The target is a thermonuclease family protein from an uncultured Ruegeria species, and the sequence shown may be one domain of it.

Target sequence: MKVPYIYRAHVTEIYDADTITVTVDQGFHGSLEELKIRLFGINAPEVRGPERPEGLISRDWLREQILGKDIIMQTFKAGRGKGKYGRWLANIYRSEGDEISLNDEMINLGLAKAADY

Starting binder, 78 residues: QNVFSEIEDSEEYFRAAKRTLNRAAKAGNFNFALSLGYTFLLNYRWASPQEKSKMEKIVERLKKEGYEYYERRRREHQ

Modelled complex:
Amino acid sequence: MKVPYIYRAHVTEIYDADTITVTVDQGFHGSLEELKIRLFGINAPEVRGPERPEGLISRDWLREQILGKDIIMQTFKAGRGKGKYGRWLANIYRSEGDEISLNDEMINLGLAKAADY
Amino acid sequence: QNVFSEIEDSEEYFRAAKRTLNRAAKAGNFNFALSLGYTFLLNYRWASPQEKSKMEKIVERLKKEGYEYYERRRREHQ
């Protein structure tokens, strides 16, 4: 059965509550690749300018939840050509089998807003 | 690792924490609101004694409001 675009990843940076950096073990090459991830479907308050205080609350919550930990991410594009440091869109989860993404949890908690698509 | 190391204005951060707590409590998310309050109290060692005292009072209020909220819901569903 095909399970598209599911990766175990290690969170190395959280810039704000909708932009993070992870490493993914590529297995075949035995090396870690840094990927910049944009969290799908949400907009967090900006960490610069007048929204900064709320942006920091959301960022710091997310840092407390996942910084330096392993997560599950579900992307919308295959990771081929991973020599690039472009941004990937993803839903992220604390662990396998979780039904609610951290993306959606942040909306439900008021830490981010749903984004338009 | 101190996930809060980049905070340069503790008063603005405290006020944002309060706004977030109050928004969560208004939505009925008392567990989340309490977790934010406890996180502030345990991890923001640079906060002033006044900010800590205010947050302690907020946490105690949220405990009472949370119990009252869940009690009302239980009665409406029973």
């Amino acid at each position: 059965m095909k399970v598209p675009y599911i990766y175990r990843a290690h969170v190395t940076e959280i810039y704000d509550a909708d932009t993070i950096t992870v490493t993914v073990d590529q297995g075949f090459h035995g090396s870690l690749e840094e990927l910049k991830i944009r969290l799908f479907g949400i907009n967090a308050p900006e960490v610069r300018g007048p929204e900064r205080p709320e942006g920091l609350i959301s960022r710091d919550w997310l840092r407390e939840q996942i910084l330096g930990k392993d997560i599950i991410m579900q992307t919308f594009k295959a990771g081929r050509g991973k020599g690039k440091y472009g941004r990937w869109l993803a839903n992220i989860y604390r662990s396998e089998g979780d039904e609610i993404s951290l993306n959606d949890e942040m909306i439900n908690l008021g830490l981010a807003k749903a984004a338009d698509y | 690792q101190n996930v809060f190391s980049e905070i340069e204005d503790s008063e603005e951060y405290f006020r944002a924490a309060k706004r977030t707590l109050n928004r969560a409590a208004k939505a009925g998310n008392f567990n989340f609101a309490l977790s934010l309050g406890y996180t502030f109290l345990l991890n923001y060692r640079w906060a002033s004694p006044q900010e800590k005292s205010k947050m302690e009072k907020i946490v105690e209020r949220l405990k009472k409001e949370g119990y009252e909220y869940y009690e009302r819901r239980r009665r409406e569903h029973q």

The structures and the outcomes described here were all computed from predicted interfaces, and none has been measured.

Trial 1 made the substitution Y13M in helix 1 of the starting design, which served as the first parent sequence. The variant scored below it and was not kept. In the parent, the binder's Tyr13 lay against the target's Leu56, Ile57 and Asp60 and also hydrogen-bonded to Asp60. The model gave no reliable placement for the variant, so the contacts of Met13 cannot be read. A likely reason is that methionine, though it suits the greasy neighbors, cannot make the hydrogen bond.

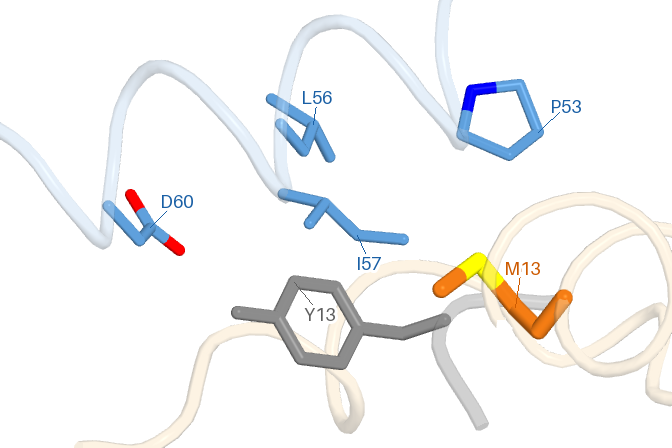
Y13M, with the old side chain in gray, the new one in orange and the target's Pro53, Leu56, Ile57 and Asp60 in blue. In every panel, a dashed line is a polar contact in that particular model; only those that persist from model to model count as bonds in the text.

Trial 2 made the substitution A16R, one turn further along helix 1. Predicted affinity fell steeply, and the parent sequence stayed as it was. The binder's Ala16 had packed against the target's Pro53 and Glu54. No trustworthy pose emerged with Arg16. Its charge should have suited Glu54, so the trouble was more probably size: a long side chain where a very small one had fitted.

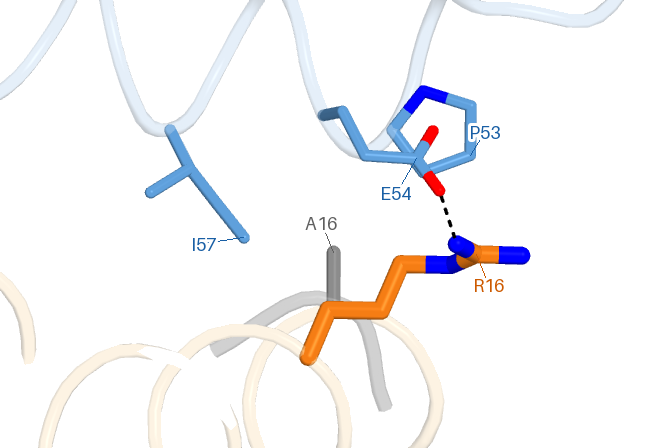
A16R, shown with the target's Pro53, Glu54 and Ile57.

Trial 3 combined E6D in the N-terminal loop, R23Y in helix 1 and N29A in the loop after it. The variant scored far below the parent sequence and was dropped. Before the change, the binder's Glu6 formed salt bridges with the target's Arg59 and Arg63, Arg23 hydrogen-bonded to the backbone of Gly110, and Asn29 made only light contact with Leu109. The new contacts could not be modelled dependably. Aspartate keeps the negative charge but is shorter, and tyrosine lacks arginine's positive charge; either change may have hurt, and the trial cannot separate them.

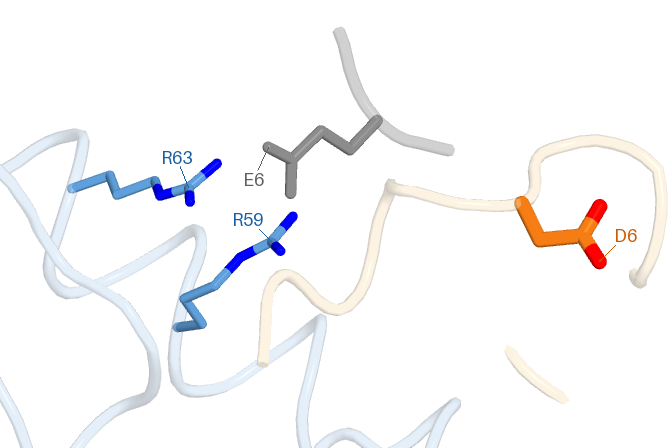
E6D, with the variant laid onto the earlier design's pose beside the target's Arg59 and Arg63.

Trial 4 made the single substitution R23L. The modelled interaction became much weaker, so the parent sequence was retained. Here the loss can be assigned to position 23, where the binder's Arg23 had hydrogen-bonded to the backbone of the target's Gly110. The pose with Leu23 was too uncertain to interpret, but leucine's side chain has no polar group with which to replace that bond, which probably contributed.

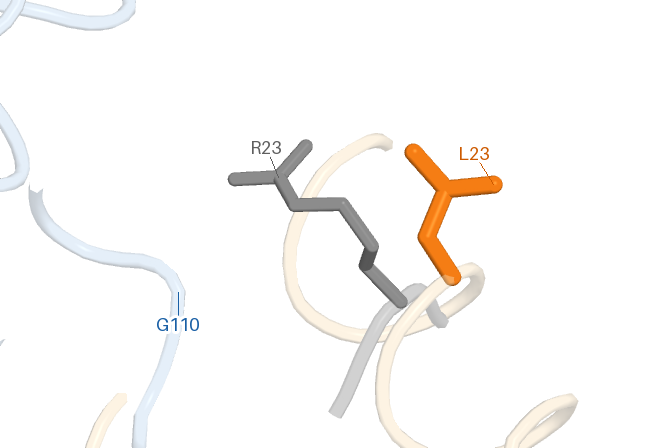
R23L, shown with the target's Gly110.

Trial 5 made the substitution T20E, also in helix 1. It scored below the parent sequence and was not carried forward. The binder's Thr20 had packed on the target's Ile57. The model did not place the variant with any certainty, but a plausible reading is that a charged glutamate is a poor partner for the greasy isoleucine.

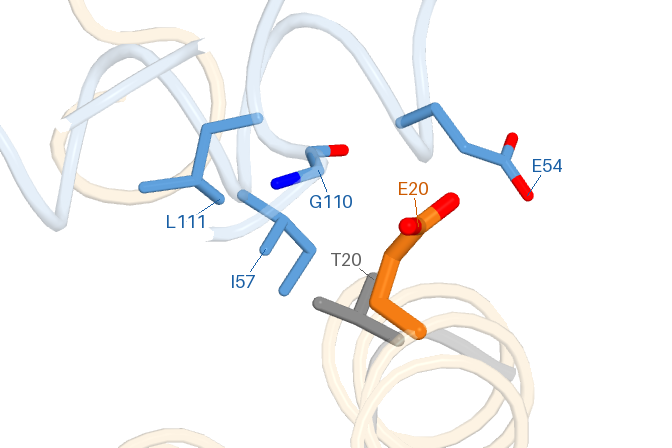
T20E, with the variant laid onto the earlier design's pose near the target's Glu54, Ile57, Gly110 and Leu111.

Trial 6 made the substitution F32E in helix 2. Predicted affinity dropped by a large margin, and the parent sequence was unchanged. The binder's Phe32 had packed against the target's Trp61, Leu109 and Leu111, a thoroughly hydrophobic group. The variant's own contacts remain unknown for want of a dependable pose. Putting a negative charge among those side chains is the likely cause.

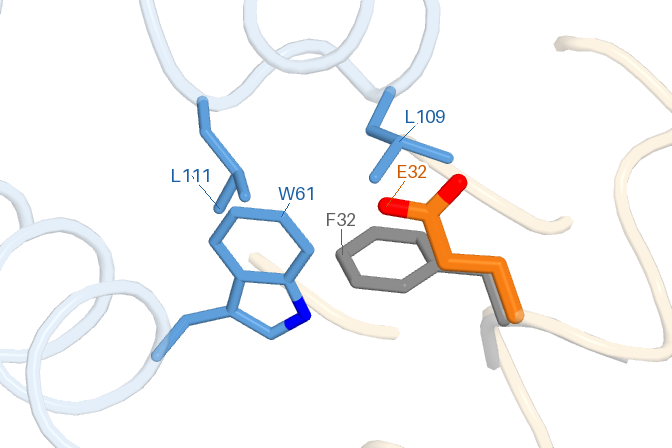
F32E, with the variant laid onto the earlier design's pose beside the target's Trp61, Leu109 and Leu111.

Trial 7 made the substitution K54E in helix 3 of the binder. The variant scored above the parent sequence and replaced it. Neither the old lysine nor the new glutamate had a lasting contact with the target. Elsewhere, the binder's Val3 gained packing on the target's Glu64 but lost its backbone hydrogen bond to Arg63, and the binder's Glu6 lost its salt bridge with Arg59. That balance does not explain the gain.

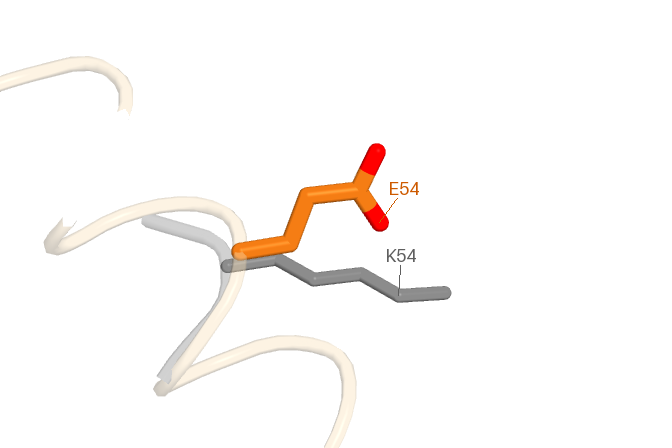
K54E, at a position where no target residue is close enough to be drawn.

Trial 8 combined E8Q in the N-terminal loop with Y13H and A16E in helix 1. The result fell far short of the new parent sequence, which was kept. In that parent, the binder's Glu8 formed a salt bridge with the target's Arg52, Tyr13 packed on Leu56 and Ile57 and hydrogen-bonded to Asp60, and Ala16 packed on Pro53 and Glu54. The variant's pose was not reliable. Glutamine gives up the charge that paired with Arg52, and Glu16 would bring a bulky negative group close to the target's Glu54. Both are plausible faults, but their shares are unknown.

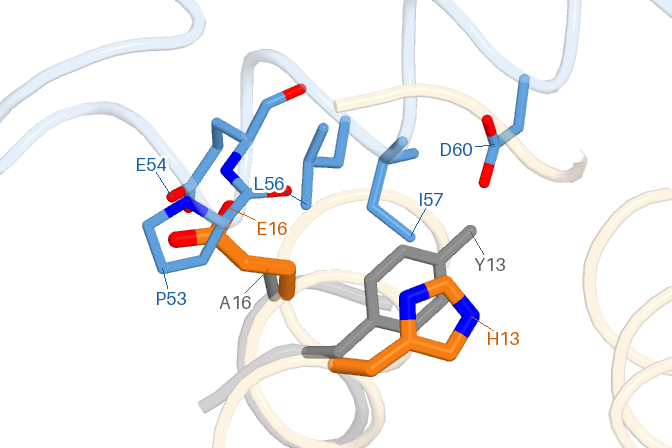
Y13H and A16E, with the variant laid onto the earlier design's pose near the target's Pro53, Glu54, Leu56, Ile57 and Asp60.

Trial 9 made the substitution N2T, near the start of the N-terminal loop. The modelled interaction became much stronger, and the variant became the parent sequence. Residue 2 kept its backbone hydrogen bond to the target's Arg63 after the change. The visible gains were in its neighbors: the binder's Val3 packed on Asp60 and made a backbone hydrogen bond to Arg63, while Ser5 made one to Arg59. The loop may therefore have engaged the target more fully, although the contacts do not show why threonine should bring this about.

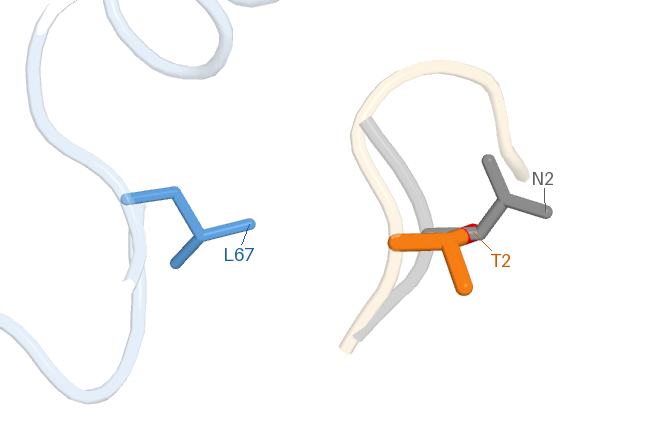
N2T, shown with the target's Leu67.

Trial 10 made the substitution A27R, near the end of helix 1. It scored far below the parent sequence and was set aside. The binder's Ala27 had no lasting contact, and Arg27 only grazed the target's Gly110. Meanwhile the N-terminal loop lost the backbone hydrogen bonds from Val3 to Arg63 and from Glu6 to Arg52, along with the salt bridge between Glu8 and Arg52. Those losses fit the drop, but how a change at position 27 caused them is not clear.

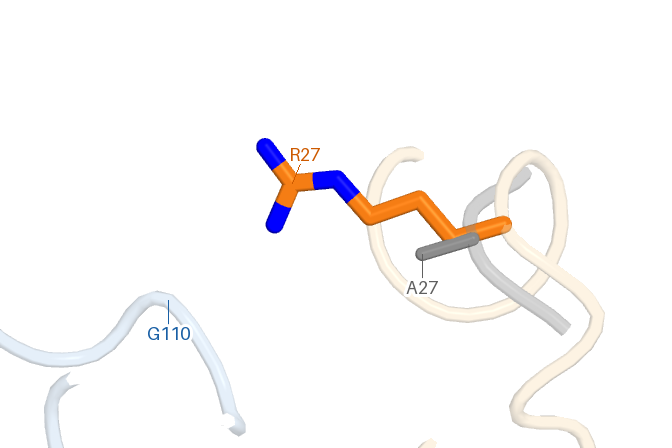
A27R, shown with the target's Gly110.

Trial 11 combined E6K in the loop with E12R and R23Y in helix 1. Predicted affinity again fell a long way, leaving the parent sequence in place. There, the binder's Glu6 made a backbone hydrogen bond to the target's Arg52, Glu12 packed on Pro53, and Arg23 lightly touched Glu54 and Gly110. The variant could not be placed with confidence. One probable fault is that Lys6 sets a positive charge near the target's arginines, but the trial does not isolate it.

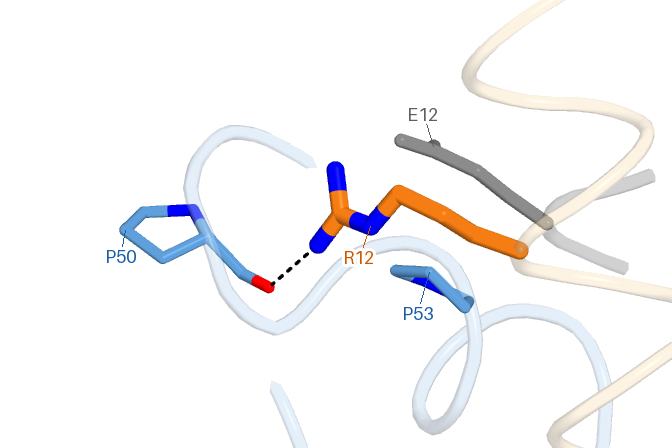
E12R, shown with the target's Pro50 and Pro53.

Trial 12 combined E12A and A27R in helix 1 with F40Y in helix 2. The variant scored above the parent sequence and took its place. Ala12 still packed on the target's Pro53, as Glu12 had, so the glutamate's charge was not needed for that contact. Arg27 now lightly touched Ile107, Asn108, Leu109 and Gly110, while residue 40 had no lasting contact before or after. The gain belongs to the combination. A27R alone had scored far lower in trial 10, so its effect appears to depend on its companions.

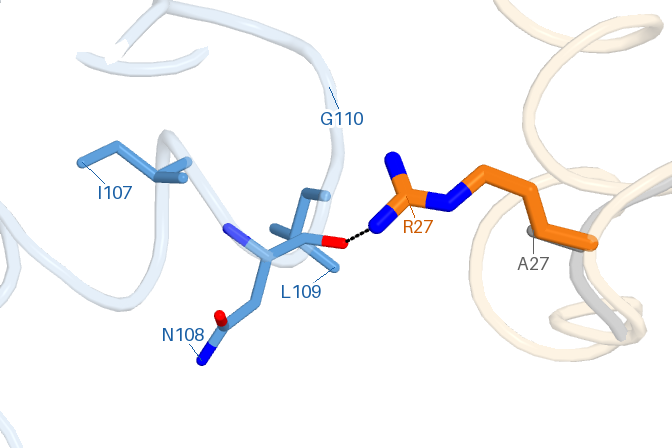
A27R, shown with the target's Ile107, Asn108, Leu109 and Gly110.

Trial 13 made the substitution R27Y. It scored far below the parent sequence, which was retained. Tyr27 kept none of the light contacts that Arg27 had made with the target's residues 107 to 110. The binder's Arg23 gained a hydrogen bond to the backbone of Gly110, but Gln1 no longer packed on Glu13 and Glu8 lost its salt bridge with Arg52. Tyrosine lacks arginine's positive charge and flexible reach, which may be why it did not serve here.

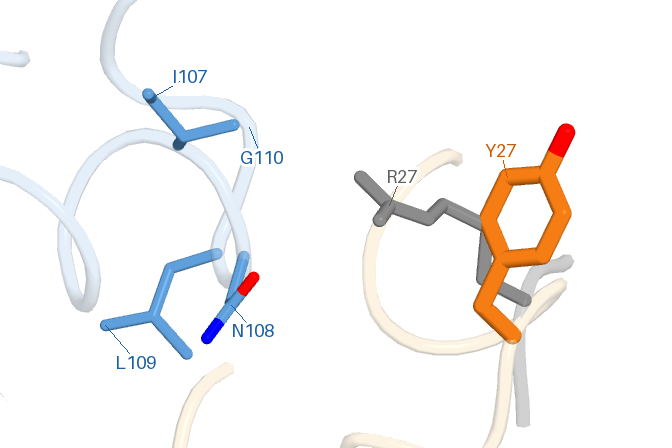
R27Y, shown with the target's Ile107, Asn108, Leu109 and Gly110.

Trial 14 combined F4A in the loop, A16L in helix 1 and F32L in helix 2. The modelled interaction was much weaker, and the parent sequence did not change. The binder's Phe4 had packed on the target's Asp60, Ala16 on Pro53 and Glu54, and Phe32 on Trp61, Leu109 and Leu111. No firm pose was available for the variant. Two aromatic rings were lost and a small residue was enlarged, so the likely harm is spread over three sites and cannot be apportioned.

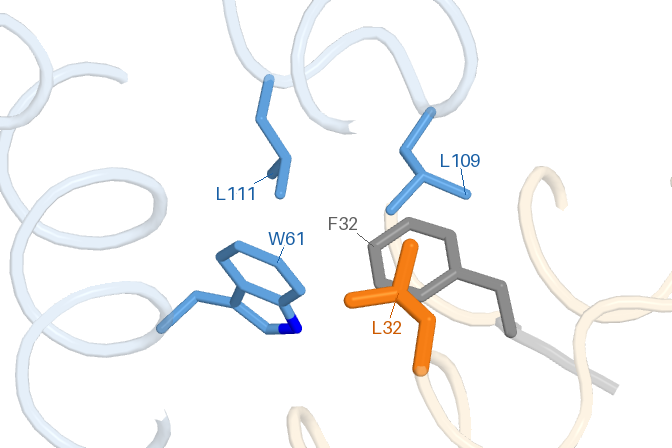
F32L, shown with the target's Trp61, Leu109 and Leu111.

Trial 15 combined T2E and S5P in the N-terminal loop with F32Y in helix 2. Predicted affinity fell far below that of the parent sequence, so none of the three was adopted. The binder's Thr2 had made a backbone hydrogen bond to the target's Arg63, Ser5 had touched Arg59 lightly, and Phe32 had packed on Trp61, Leu109 and Leu111. The model left the variant's position unresolved. Proline stiffens a backbone, which may disturb a loop that binds partly through its backbone, and tyrosine adds a polar group to a greasy site; neither effect was tested alone.

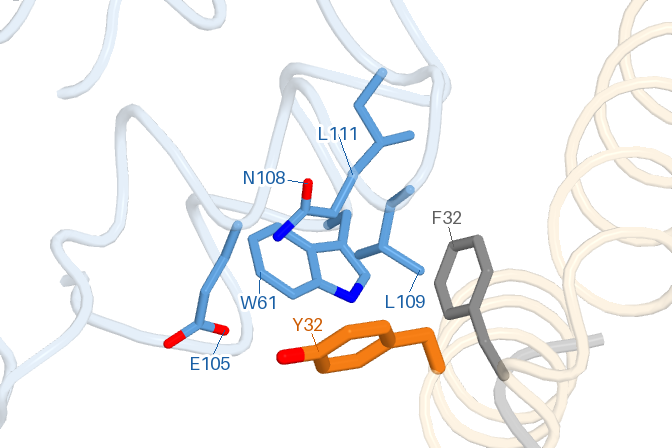
F32Y, shown with the target's Trp61, Glu105, Asn108, Leu109 and Leu111.

Trial 16 combined I7L in the loop with A16G and R19L in helix 1. The variant scored below the parent sequence and was not kept. This time the contacts could be read. Leu7 still packed on the target's Leu56, as Ile7 had. Gly16 only skimmed Pro53, Glu54 and Ile57, and Leu19 packed on Glu54 without the salt bridge that Arg19 had made. The binder's Arg23 gained a hydrogen bond to the backbone of Gly110, but Glu8 lost its salt bridge with Arg52, Ala12 its packing on Pro53, and Thr39 its hydrogen bond to Glu64. The uncharged leucine at position 19 probably contributed, though it was not tested separately here.

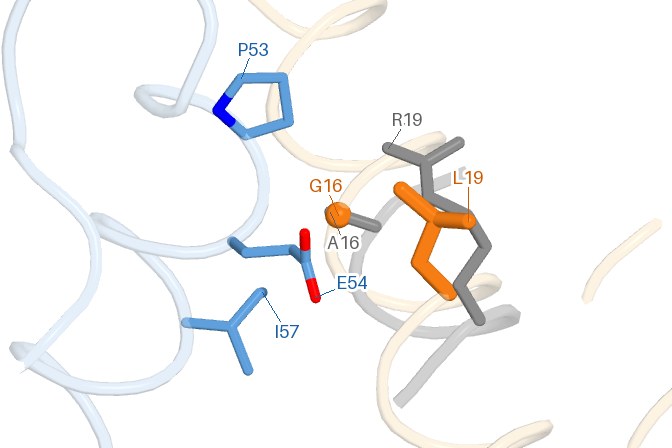
A16G and R19L, shown with the target's Pro53, Glu54 and Ile57.

Trial 17 combined A16I and A17K in helix 1 with F32I in helix 2. It scored far below the parent sequence, which carried on unaltered. The binder's Ala16 had packed on the target's Pro53 and Glu54, Ala17 had lightly touched Ile57, and Phe32 had filled its place against Trp61, Leu109 and Leu111. The variant's contacts could not be established. Bulk at position 16, a charge near Ile57 and the loss of an aromatic ring are all reasonable suspects.

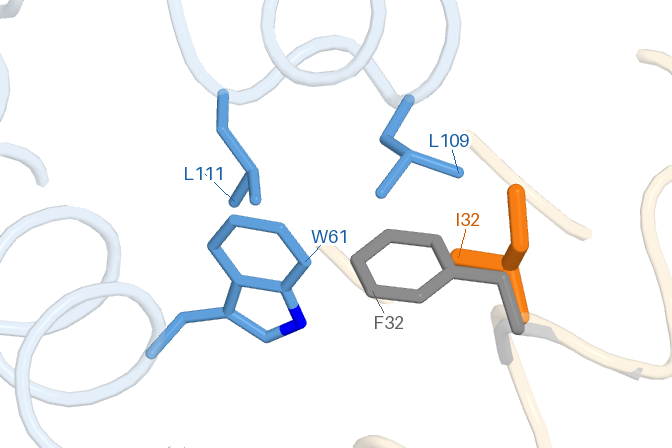
F32I, with the variant laid onto the earlier design's pose beside the target's Trp61, Leu109 and Leu111.

Trial 18 combined Q1M at the N-terminus, A17V in helix 1 and H77N near the end of helix 3. The modelled interaction weakened greatly, and the parent sequence was kept. The binder shifted on the target. Gln1 had packed on Glu13, Arg63 and Leu67 and hydrogen-bonded to the backbone of Ile14; Met1, which cannot form such a bond through its side chain, only brushed Asp60 and Glu64. Val17 packed on Ile57, and residue 77 had no lasting contact in either version. Thr2 lost its backbone hydrogen bond to Arg63, and Val3 its packing on Arg63 and Glu64. The binder's Glu6 regained a salt bridge with Arg59 but came close to the like-charged Asp60, and Arg23 gained a hydrogen bond to the backbone of Gly110. The loosened N-terminal loop fits the result, though no single substitution can be blamed.

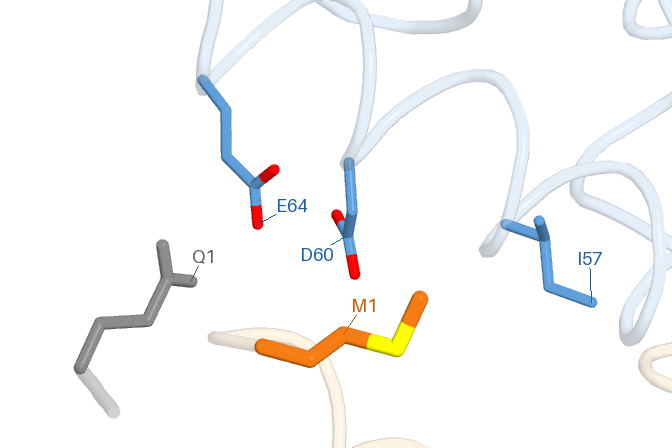
Q1M, with the old binder laid onto the new pose near the target's Ile57, Asp60 and Glu64.

Trial 19 made the substitution R19S in helix 1. Predicted affinity fell far below that of the parent sequence, which was left unchanged. The binder's Arg19 had formed a salt bridge with the target's Glu54, whereas Ser19, short and uncharged, had no lasting contact. Ile7 gained packing on Arg52, but Gln1 lost its packing on Glu13 and Arg63 and its hydrogen bond to the backbone of Ile14. Loss of the charge pair is the simplest explanation.

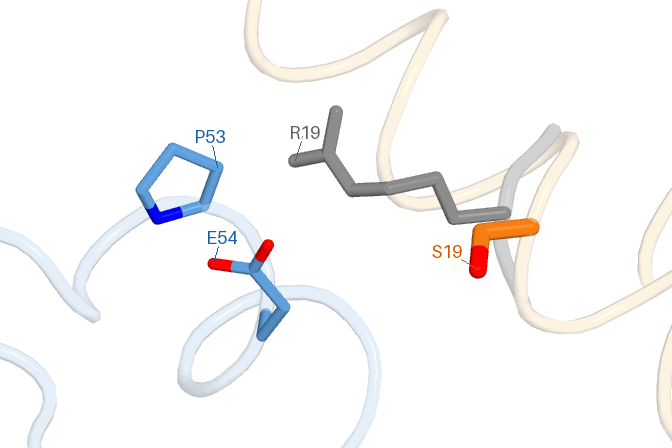
R19S, shown with the target's Pro53 and Glu54.

The best design overall was the one adopted in trial 12. It carries N2T, E12A, A27R, F40Y and K54E, and it scored far above the starting design.

Final binder sequence: QTVFSEIEDSEAYFRAAKRTLNRAAKRGNFNFALSLGYTYLLNYRWASPQEKSEMEKIVERLKKEGYEYYERRRREHQ

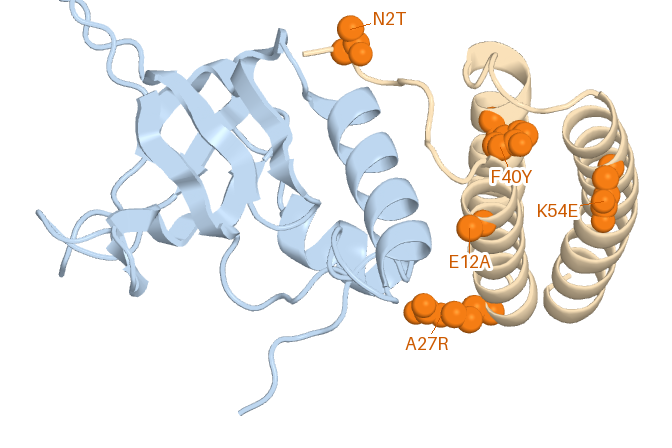
The whole final complex, with the target in pale blue, the binder in pale orange and the side chains that differ from the start as orange spheres.

The predictions favor a binder that meets this target with its N-terminal loop, one face of helix 1 and part of helix 2. In helix 1, position 13 favors tyrosine, which combines packing on Leu56 and Ile57 with a hydrogen bond to Asp60; methionine alone scored lower. Position 16 favors alanine: arginine alone was far worse, and every other replacement, larger or smaller, appeared only in combinations that also scored lower. Position 19 favors arginine to pair with Glu54, and position 20 favors threonine over glutamate beside Ile57. Arginine is also preferred to leucine at position 23, although its hydrogen bond to Gly110 appeared in several poorer variants and so is no guarantee of a good score.

In helix 2, position 32 calls for a large hydrophobic side chain against Trp61, Leu109 and Leu111. Glutamate alone was far worse there; phenylalanine remains the best choice seen, but leucine, isoleucine and tyrosine were tried only alongside other changes. Thr39, which contacts Glu64, was never varied.

In the loop, threonine at position 2 was strongly favored over asparagine, and backbone hydrogen bonding to Arg63 recurs in the better designs. Gln1, Phe4 and Glu8 make sensible contacts with the target, but their replacements were never tested alone. Alanine at position 12 is compatible with packing on Pro53. Arginine at position 27 is favored only in the final setting, since it scored poorly without its companions. Glutamate at position 54 helped without touching the target, a reminder that contacts do not account for every predicted gain.

What the predictions advise against is charge in the greasy pocket around Trp61, bulk at position 16, and the loss of arginine at position 19 opposite Glu54. Adding positive charge to the loop near the target's arginines also looks unwise, though that rests on a combined trial.